Biochemist: A lone tryptophan sits in a loop at this site on our target, an SMI1/KNR4 family protein from Streptomyces.

The target sequence is: MMIGDKEGSPSMDALRRLMPPHEGAGEVVDWPRVERAWGLRFPTDFKEFAAVYGAGSMDSHLSLMVPEISAEGRPYGEMEEETLLAQDEWDDDAVAKPEGVTAGAESLLTWGVSAGADLLCWLAQDENPDLWPVVVRIHSKDEWVLYPCGMAEFLRRLIVDDFDDYPLSLELNSGHASPRFLTHAEQRRIRESGRNPWEGIID

The starting 75-residue minibinder is: MSLSEEKKEKLKALLGIFDDSIYFDVQLDLIVEALDSKDPGDQRDLKRYMRHFARFHGLERDKVRKAVDEVSEEE

In silico complex, binder last:
């Protein structure tokens, strides 16, 4: 295996072209410390996403999280909160699960949420996190749907409208424009200057 | 303007956020519909929708909670 993927996977390369990061995007994450606290390794494409984009939102439509740890060295923050929510929703008998999936709620790990209240997760069963599929709790349908791809590929497919059935509650005319990605810090900076960070976004 | 739309406009004014996107409108709809519901499960969902809204707009959670509380007090 080549180490040449230091510059990114093909899906991440496509994302950078489709959704160029703004100046100041990206986060430096102490992955060894975070992974020890969380008790798992994170996917390679997610680590690259964090380095290039960081925590933030696509068009106020989809918000992406980065794992945090508390002062006491435990899992913390929004990713931890949304993961617990997803596990709760998985245990709800009224919500249909993907056919053939035998995972328990403990296998869910949330990486994103949508404006329509969808939960975007991995099914984190495999010892190799690069093999974790995406699973989405689609709020409008009250069901979980499994997508046999990683996070970066899921996002690429979302941007170019490459799903037979749109995988989120709010369908977009997304094939017309590059989405705008803004970190939380950049959103705050723009708002503090008296402007709407999402000004000019066409639905 | 319906009472639902009046609540949404009040929330926008209290939070100082002005956005024309359908995503923003849906986020407000989720909050207002949960506020207007008598189902206890919808109050749990209200907390979630407020948290998501704060995240999407870079707001403090307490600011969103206070604005929502003020809108609900008018009933």
């Amino acid at each position: 295996m080549m180490i040449g993927d230091k510059e990114g996977s093909p899906s991440m390369d496509a994302l950078r072209r489709l959704m160029p990061p703004h100046e100041g995007a990206g986060e430096v994450v102490d992955w060894p410390r975070v992974e020890r606290a969380w008790g798992l390794r994170f996917p390679t494409d997610f680590k690259e996403f964090a380095a290039v984009y960081g925590a933030g939102s696509m068009d106020s439509h989809l918000s992406l999280m980065v794992p945090e740890i508390s002062a006491e060295g435990r899992p913390y923050g929004e990713m931890e909160e949304e993961t617990l929510l997803a596990q709760d929703e998985w245990d709800d008998d009224a919500v249909a699960k993907p056919e053939g999936v035998t995972a328990g709620a403990e296998s869910l790990l949330t990486w994103g949420v949508s404006a329509g209240a969808d939960l975007l997760c991995w099914l984190a069963q495999d010892e190799n996190p690069d093999l974790w599929p995406v699973v989405v709790r689609i709020h409008s349908k009250d069901e979980w749907v499994l997508y046999p791809c990683g996070m970066a590929e899921f996002l690429r497919r979302l941007i170019v409208d490459d799903f037979d059935d749109y995988p989120l509650s709010l369908e977009l005319n997304s094939g017309h424009a590059s989405p705008r990605f803004l970190t939380h810090a950049e959103q705050r900076r723009i708002r503090e200057s008296g402007r709407n960070p999402w000004e000019g976004i066409i639905d | 303007m319906s009472l639902s739309e009046e609540k949404k406009e009040k929330l926008k004014a209290l939070l100082g956020i002005f956005d024309d996107s359908i995503y923003f409108d849906v986020q407000l709809d989720l909050i207002v519909e949960a506020l207007d519901s008598k189902d206890p499960g919808d109050q749990r969902d209200l907390k979630r929708y407020m948290r998501h809204f704060a995240r999407f707009h870079g707001l403090e959670r307490d600011k969103v909670r206070k604005a929502v509380d003020e809108v609900s007090e008018e009933e």

Structural biologist: All structures and binding effects here are computed rather than measured. Mutations are always in the binder, and the partners they touch belong to the target.

Biochemist: In helix 3, F56 lies against S60 to S63 and V113 to A115, while H57 has a backbone hydrogen bond with R191. Does F56->V with H57->F weaken or strengthen the grip?

Structural biologist: The prediction is that it weakens it. F57 adds packing against S60 and the tryptophan, W198, but V56 rests only on S60, despite a new backbone bond to W198. Valine may be too small here.

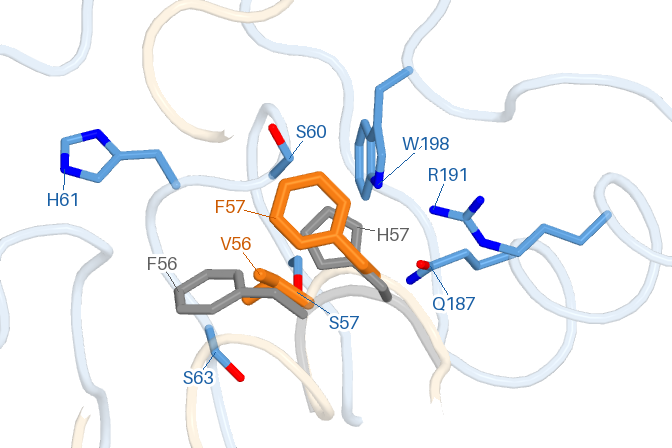
F56->V and H57->F are shown near target S60, R191 and W198, with old side chains gray, new ones orange and target residues blue. In every panel, a dashed line is a polar contact in that particular model; the description keeps to bonds found in a majority of the models.

Biochemist: F18 has a backbone bond with N196, I22 has no stable partner, and L30 touches G116. Do F18->T, I22->K and L30->R improve binding?

Structural biologist: No, a predicted regression. K22 reaches D203 and R30 bonds to the backbone of A115 and G116, but T18 leaves the target, a loss that may outweigh those gains.

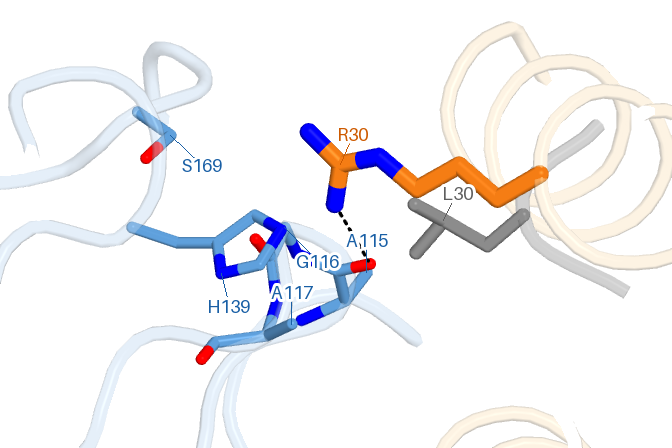
L30->R is shown beside target A115 and G116.

Biochemist: F18->L changes that same loop residue, and R44->K a helix 3 residue with no lasting contact. Improvement or regression?

Structural biologist: A predicted improvement, and this becomes the working design. L18 lies along G194, R195 and N196, while K44 forms salt bridges with D88 and E89. Better loop fit, charge pairing or both could be responsible.

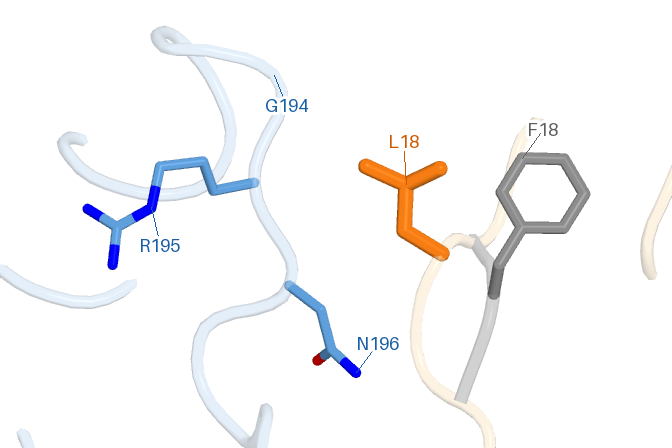
F18->L is shown with target G194, R195 and N196.

Biochemist: K44 holds those bridges, and Y49 touches A117 and hydrogen-bonds to H139. Is binding increased, decreased or unchanged by K44->R with Y49->H?

Structural biologist: Essentially unchanged, as computed, so neither is kept. R44 bridges to E89 and D92, suggesting either positive residue suits this acidic patch. H49 only grazes its partners, at no evident net cost.

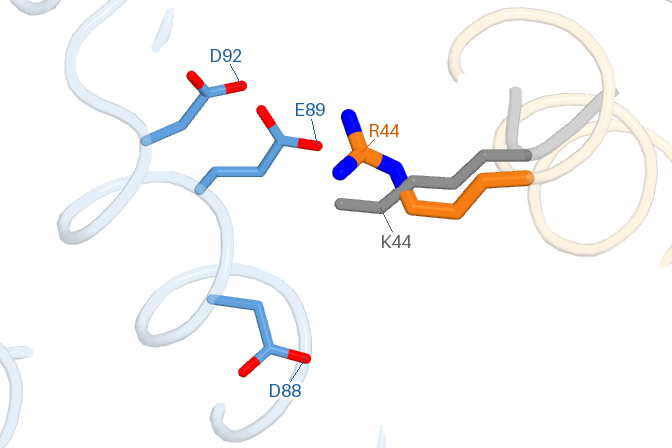
K44->R is shown near target D88, E89 and D92.

Biochemist: V26 in helix 2 rests on L170, and F56 still lies by S63 and V113. How do you rate V26->P with F56->Y?

Structural biologist: Very harmful, by prediction. Y56 adds hydrogen bonds to the target backbone and P26 still touches L170, but binder L18 and Y23 lose contacts. Proline may distort helix 2, or the hydroxyl may be costly to bury.

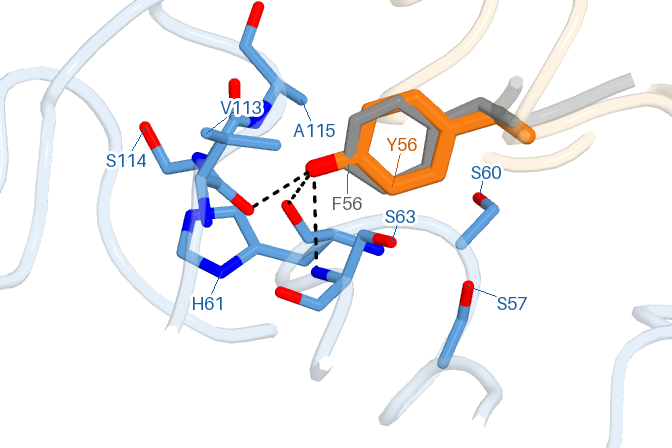
F56->Y is shown among target H61, S63, V113 and A115.

Biochemist: Next to F56, R55 pairs with E78 and E82 and touches S63 and H184. Do R55->I and F56->I loosen or tighten the grip?

Structural biologist: They tighten the modelled grip, and both carry forward. I55 packs against M65, E78, E82 and V113. I56 contacts S60, S63, S114 and A115, with backbone bonds to S57 and Q187. Compact hydrophobic side chains seem to seat the helix well enough to offset the lost salt bridges.

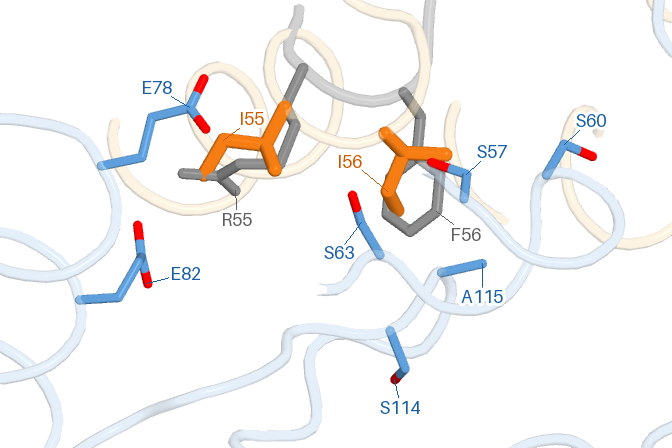
R55->I and F56->I are shown with target S60, S63, E78 and E82.

Biochemist: L3 in helix 1 has no regular partner, and loop residue G58 just brushes H184, Q187 and R188. Is L3->E with G58->A an improvement?

Structural biologist: No, a large predicted regression. The binder cannot be placed reliably, so contacts offer no explanation. A charge replacing leucine might disturb its own fold.

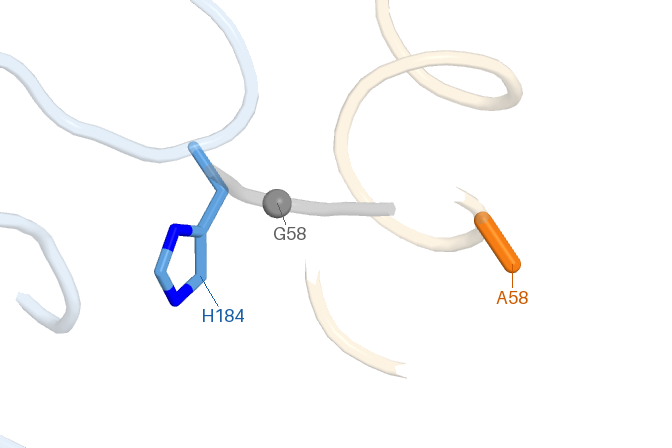
G58->A is shown near target H184, with the mutant laid onto the earlier design's pose.

Biochemist: L18 lines G194 to N196, and G58 has only that light touch. Is L18->I with G58->L better or worse than the working design?

Structural biologist: Neither; it is predicted on par and set aside. L58 settles against H184, Q187 and R188, while I18 loses R195 and the backbone bond to N196. The effects may cancel.

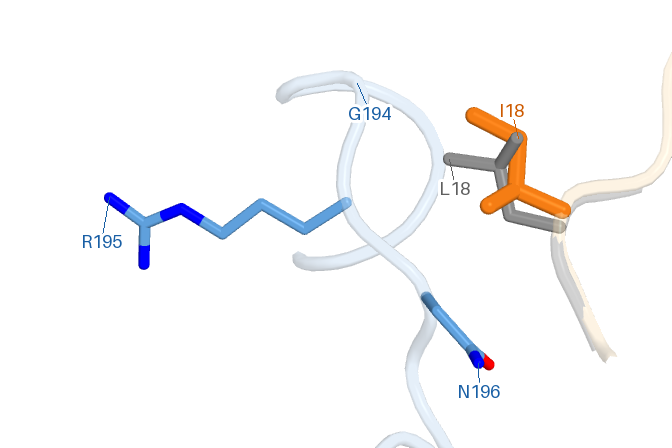
L18->I is shown beside target G194, R195 and N196.

Biochemist: I17 touches R191, D20 bonds to N196 and touches I202, and Q27 bonds to the S60 backbone beside A115. How would you classify binding after I17->L, D20->A and Q27->L?

Structural biologist: Sharply decreased, in the prediction. L17 and L27 keep their packing, but neither A20 nor L27 has a side chain that can hydrogen-bond. Those polar links may help align the binder with the target's loops.

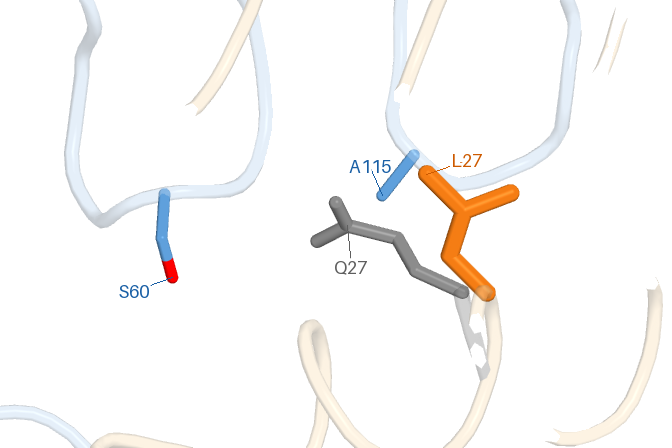
Q27->L is shown with target S60 and A115.

Biochemist: D19 bonds to S60 and touches W198, while I55 and I56 cover the strand surface around V113 and S63. What is your rating of D19->Q, I55->K and I56->Q?

Structural biologist: Expected to be very harmful. Q19 shifts to N196, K55 loses M65, E82 and V113, and Q56 trades much of its packing for bonds to S57 and S60. Polar groups probably replace that hydrophobic cover poorly.

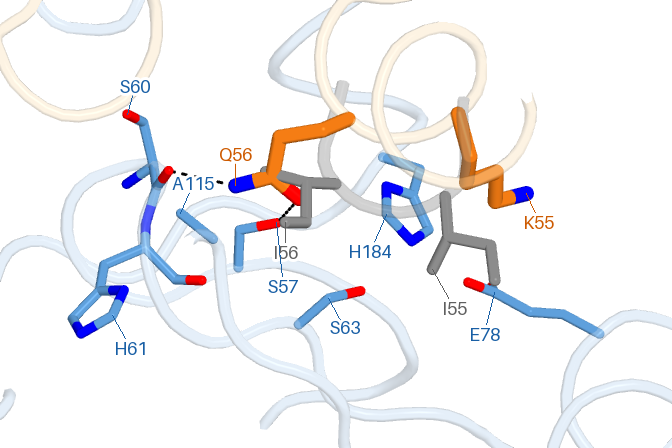
I55->K and I56->Q are shown near target S57, S60, E78 and H184.

Biochemist: H52 bonds to E82 and touches V113 and A117, a helical turn from I55. Do H52->R and I55->H weaken or strengthen the hold?

Structural biologist: They greatly weaken the predicted hold. R52 bridges to E82 and H55 bonds to S63 and H184, but both leave V113. Uncovering that hydrophobic residue is a plausible cost.

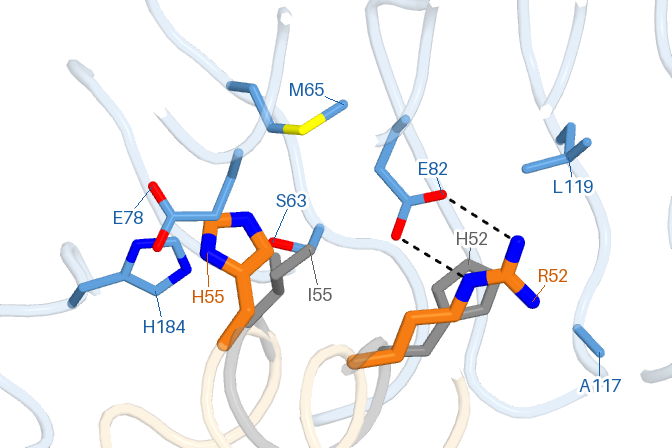
H52->R and I55->H are shown with target S63, M65, E82 and H184.

Biochemist: S21 bonds to S60 and touches I201, R48 lies on L85 and bonds to the A117 backbone, and L59 skims R191. Do S21->L, R48->Q and L59->E improve matters?

Structural biologist: No, computed binding is far worse. No dependable arrangement of the complex emerges, so the cause is unclear, although two side chains that anchored the interface have been replaced.

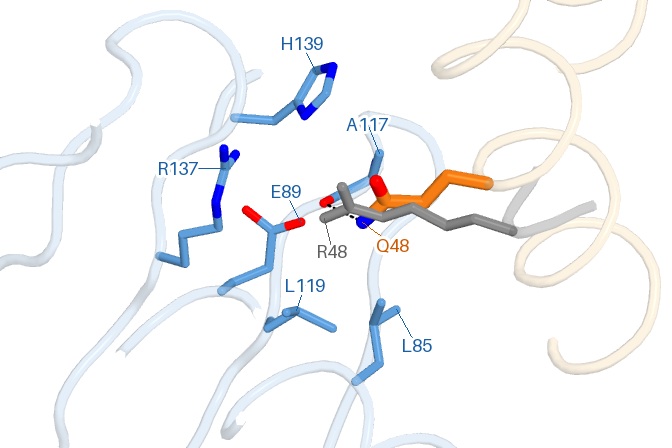
R48->Q is shown near target L85, E89 and A117.

Biochemist: D19 meets S60 and W198, V26 meets L170, and I55 sits by M65 and V113. Are D19->L, V26->L and I55->H a step forward or back?

Structural biologist: A predicted step back. H55 keeps V113 and bonds to E78 and E82, but L19 swaps its partners for N196, and L26 loses L170. Those losses, or burying a more polar residue at 55, could explain it.

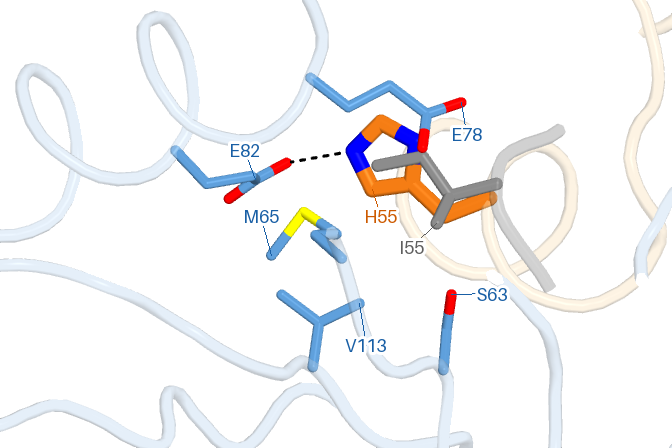
I55->H is shown among target M65, E78, E82 and V113.

Biochemist: R48 contacts L85 and A117 near the target's positive R137, G58 hardly engages, and R65 in helix 4 has no settled partner. How do you classify binding with R48->K, G58->A and R65->I?

Structural biologist: Increased, as modelled, and all three join the working design. K48 keeps those neighbors and adds a salt bridge to E89. A58 packs against H184 and R188 with a backbone bond to R191, while I65 stays unengaged. The bridge and the added methyl may both help. Alanine's presence here also points to L3->E as the likelier problem earlier.

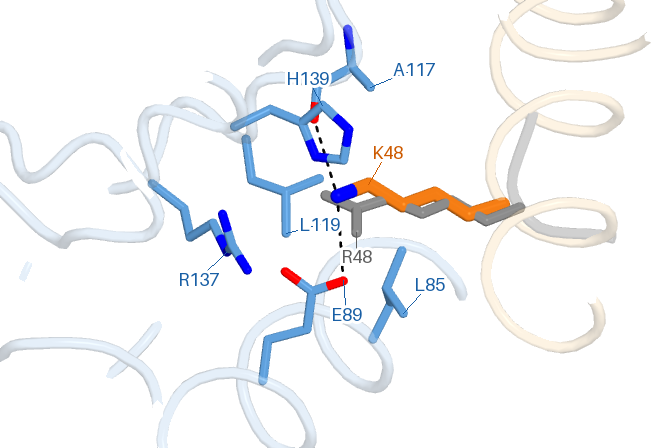
R48->K is shown with target L85, E89, A117 and R137.

Biochemist: K44 now pairs with D88, Y49 meets A117 and H139, and I55 touches E78, E82 and V113. How do K44->Q, Y49->S and I55->F rate?

Structural biologist: Very harmful to predicted binding. F55 reaches further, to S63, M65 and H184, but Q44 and S49 both disengage. A larger ring apparently cannot make up for anchors lost earlier in helix 3.

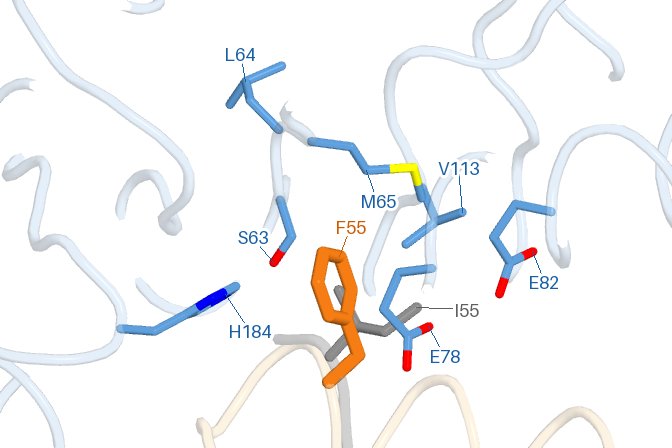
I55->F is shown among target S63, M65, V113 and H184.

Biochemist: Neither D42 in helix 3 nor S72 in helix 4 consistently meets the target. Do D42->A and S72->G weaken or strengthen the grip?

Structural biologist: Neither; the computed grip is essentially unchanged, and the working design stays. Both new residues remain off the interface, which probably explains it.

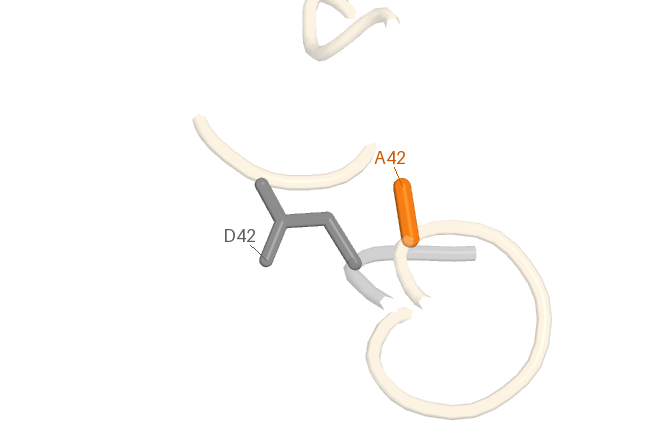
D42->A is shown with no target residue close enough to draw.

Biochemist: K48 engages L85, E89 and A117, and A58 sits against H184 and R188. Does K48->P with A58->K improve binding?

Structural biologist: No, a regression is predicted. K58 gains a salt bridge to E78 but leaves R188, and P48 only brushes A117 and H139. Proline removes the E89 bridge and may also bend helix 3.

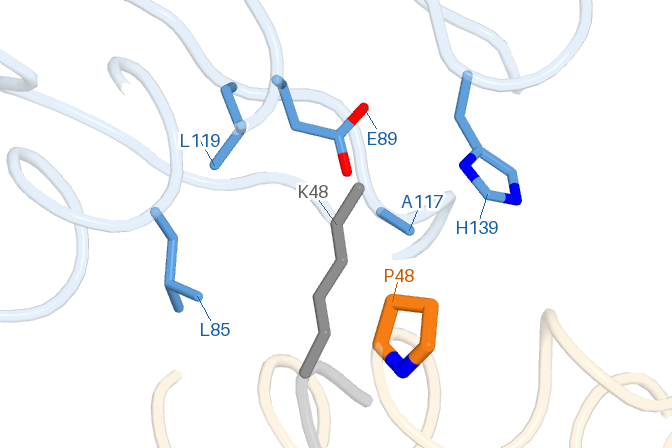
K48->P is shown near target L85, E89, A117 and H139.

Biochemist: D20 now just grazes N196, K48 bridges to E89, and I56 rests on S60, S63 and S114. Is the mutant with D20->N, K48->R and I56->Q an improvement or a regression?

Structural biologist: A large predicted regression. N20 changes little, R48 loses E89 and A117, and Q56 exchanges its packing for hydrogen bonds to H61, S63 and V113. Both mutants with Q56 fare badly, suggesting a preference for nonpolar packing, though neither isolates it.

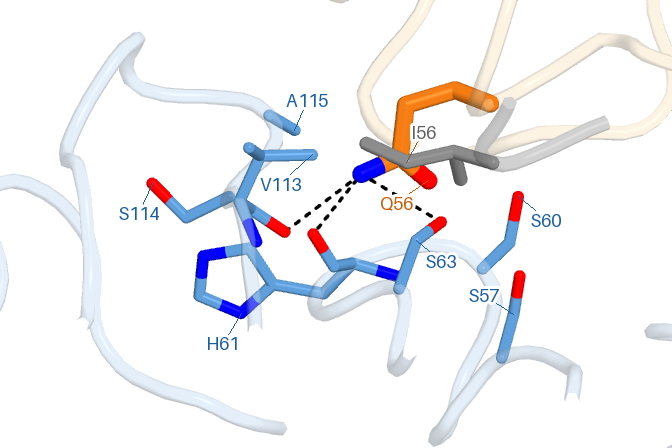
I56->Q is shown with target S60, H61, S63 and V113.

Biochemist: Which design comes out best overall?

Structural biologist: The one carrying F18->L, R44->K, R48->K, R55->I, F56->I, G58->A and R65->I. It is predicted to bind far better than the start, with a confidently modelled interface.

Its sequence is: MSLSEEKKEKLKALLGILDDSIYFDVQLDLIVEALDSKDPGDQKDLKKYMRHFAIIHALERDKVIKAVDEVSEEE

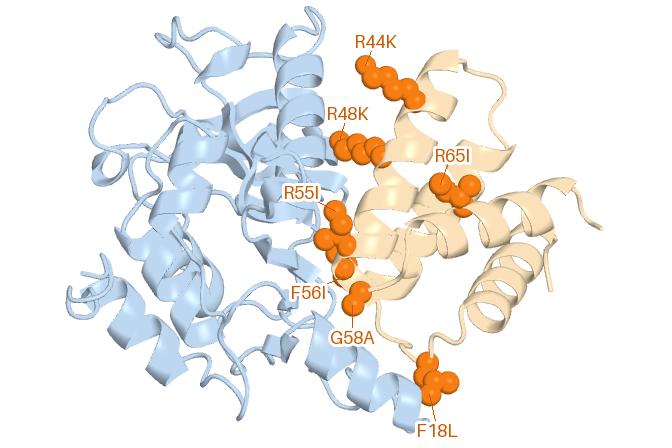
The final complex is shown with the target pale blue, the binder pale orange and side chains that differ from the start as orange spheres.

Biochemist: What does this target want from a binder?

Structural biologist: The predictions favor a helix 3 that combines hydrophobic packing with charge pairing. Isoleucines at binder positions 55 and 56, helped by H52, cover the target around S63, V113 and S114. Lysines at 44 and 48 meet target D88 and E89, with arginine apparently acceptable at 44. A ring at 49 faces target H139, and alanine at 58 fits against H184 and R188.

Elsewhere, they favor leucine at 18 against the target's N196 loop, and retaining binder D19, S21 and Q27, which all hydrogen-bond to S60. Binder Y23, never varied, packs broadly nearby.

Because mutations come in groups, individual preferences remain inferences. Still, the predictions argue against proline in the contacting helices, polar replacements for the two isoleucines, shrinking 56 to valine, and stripping away the polar links to target S60.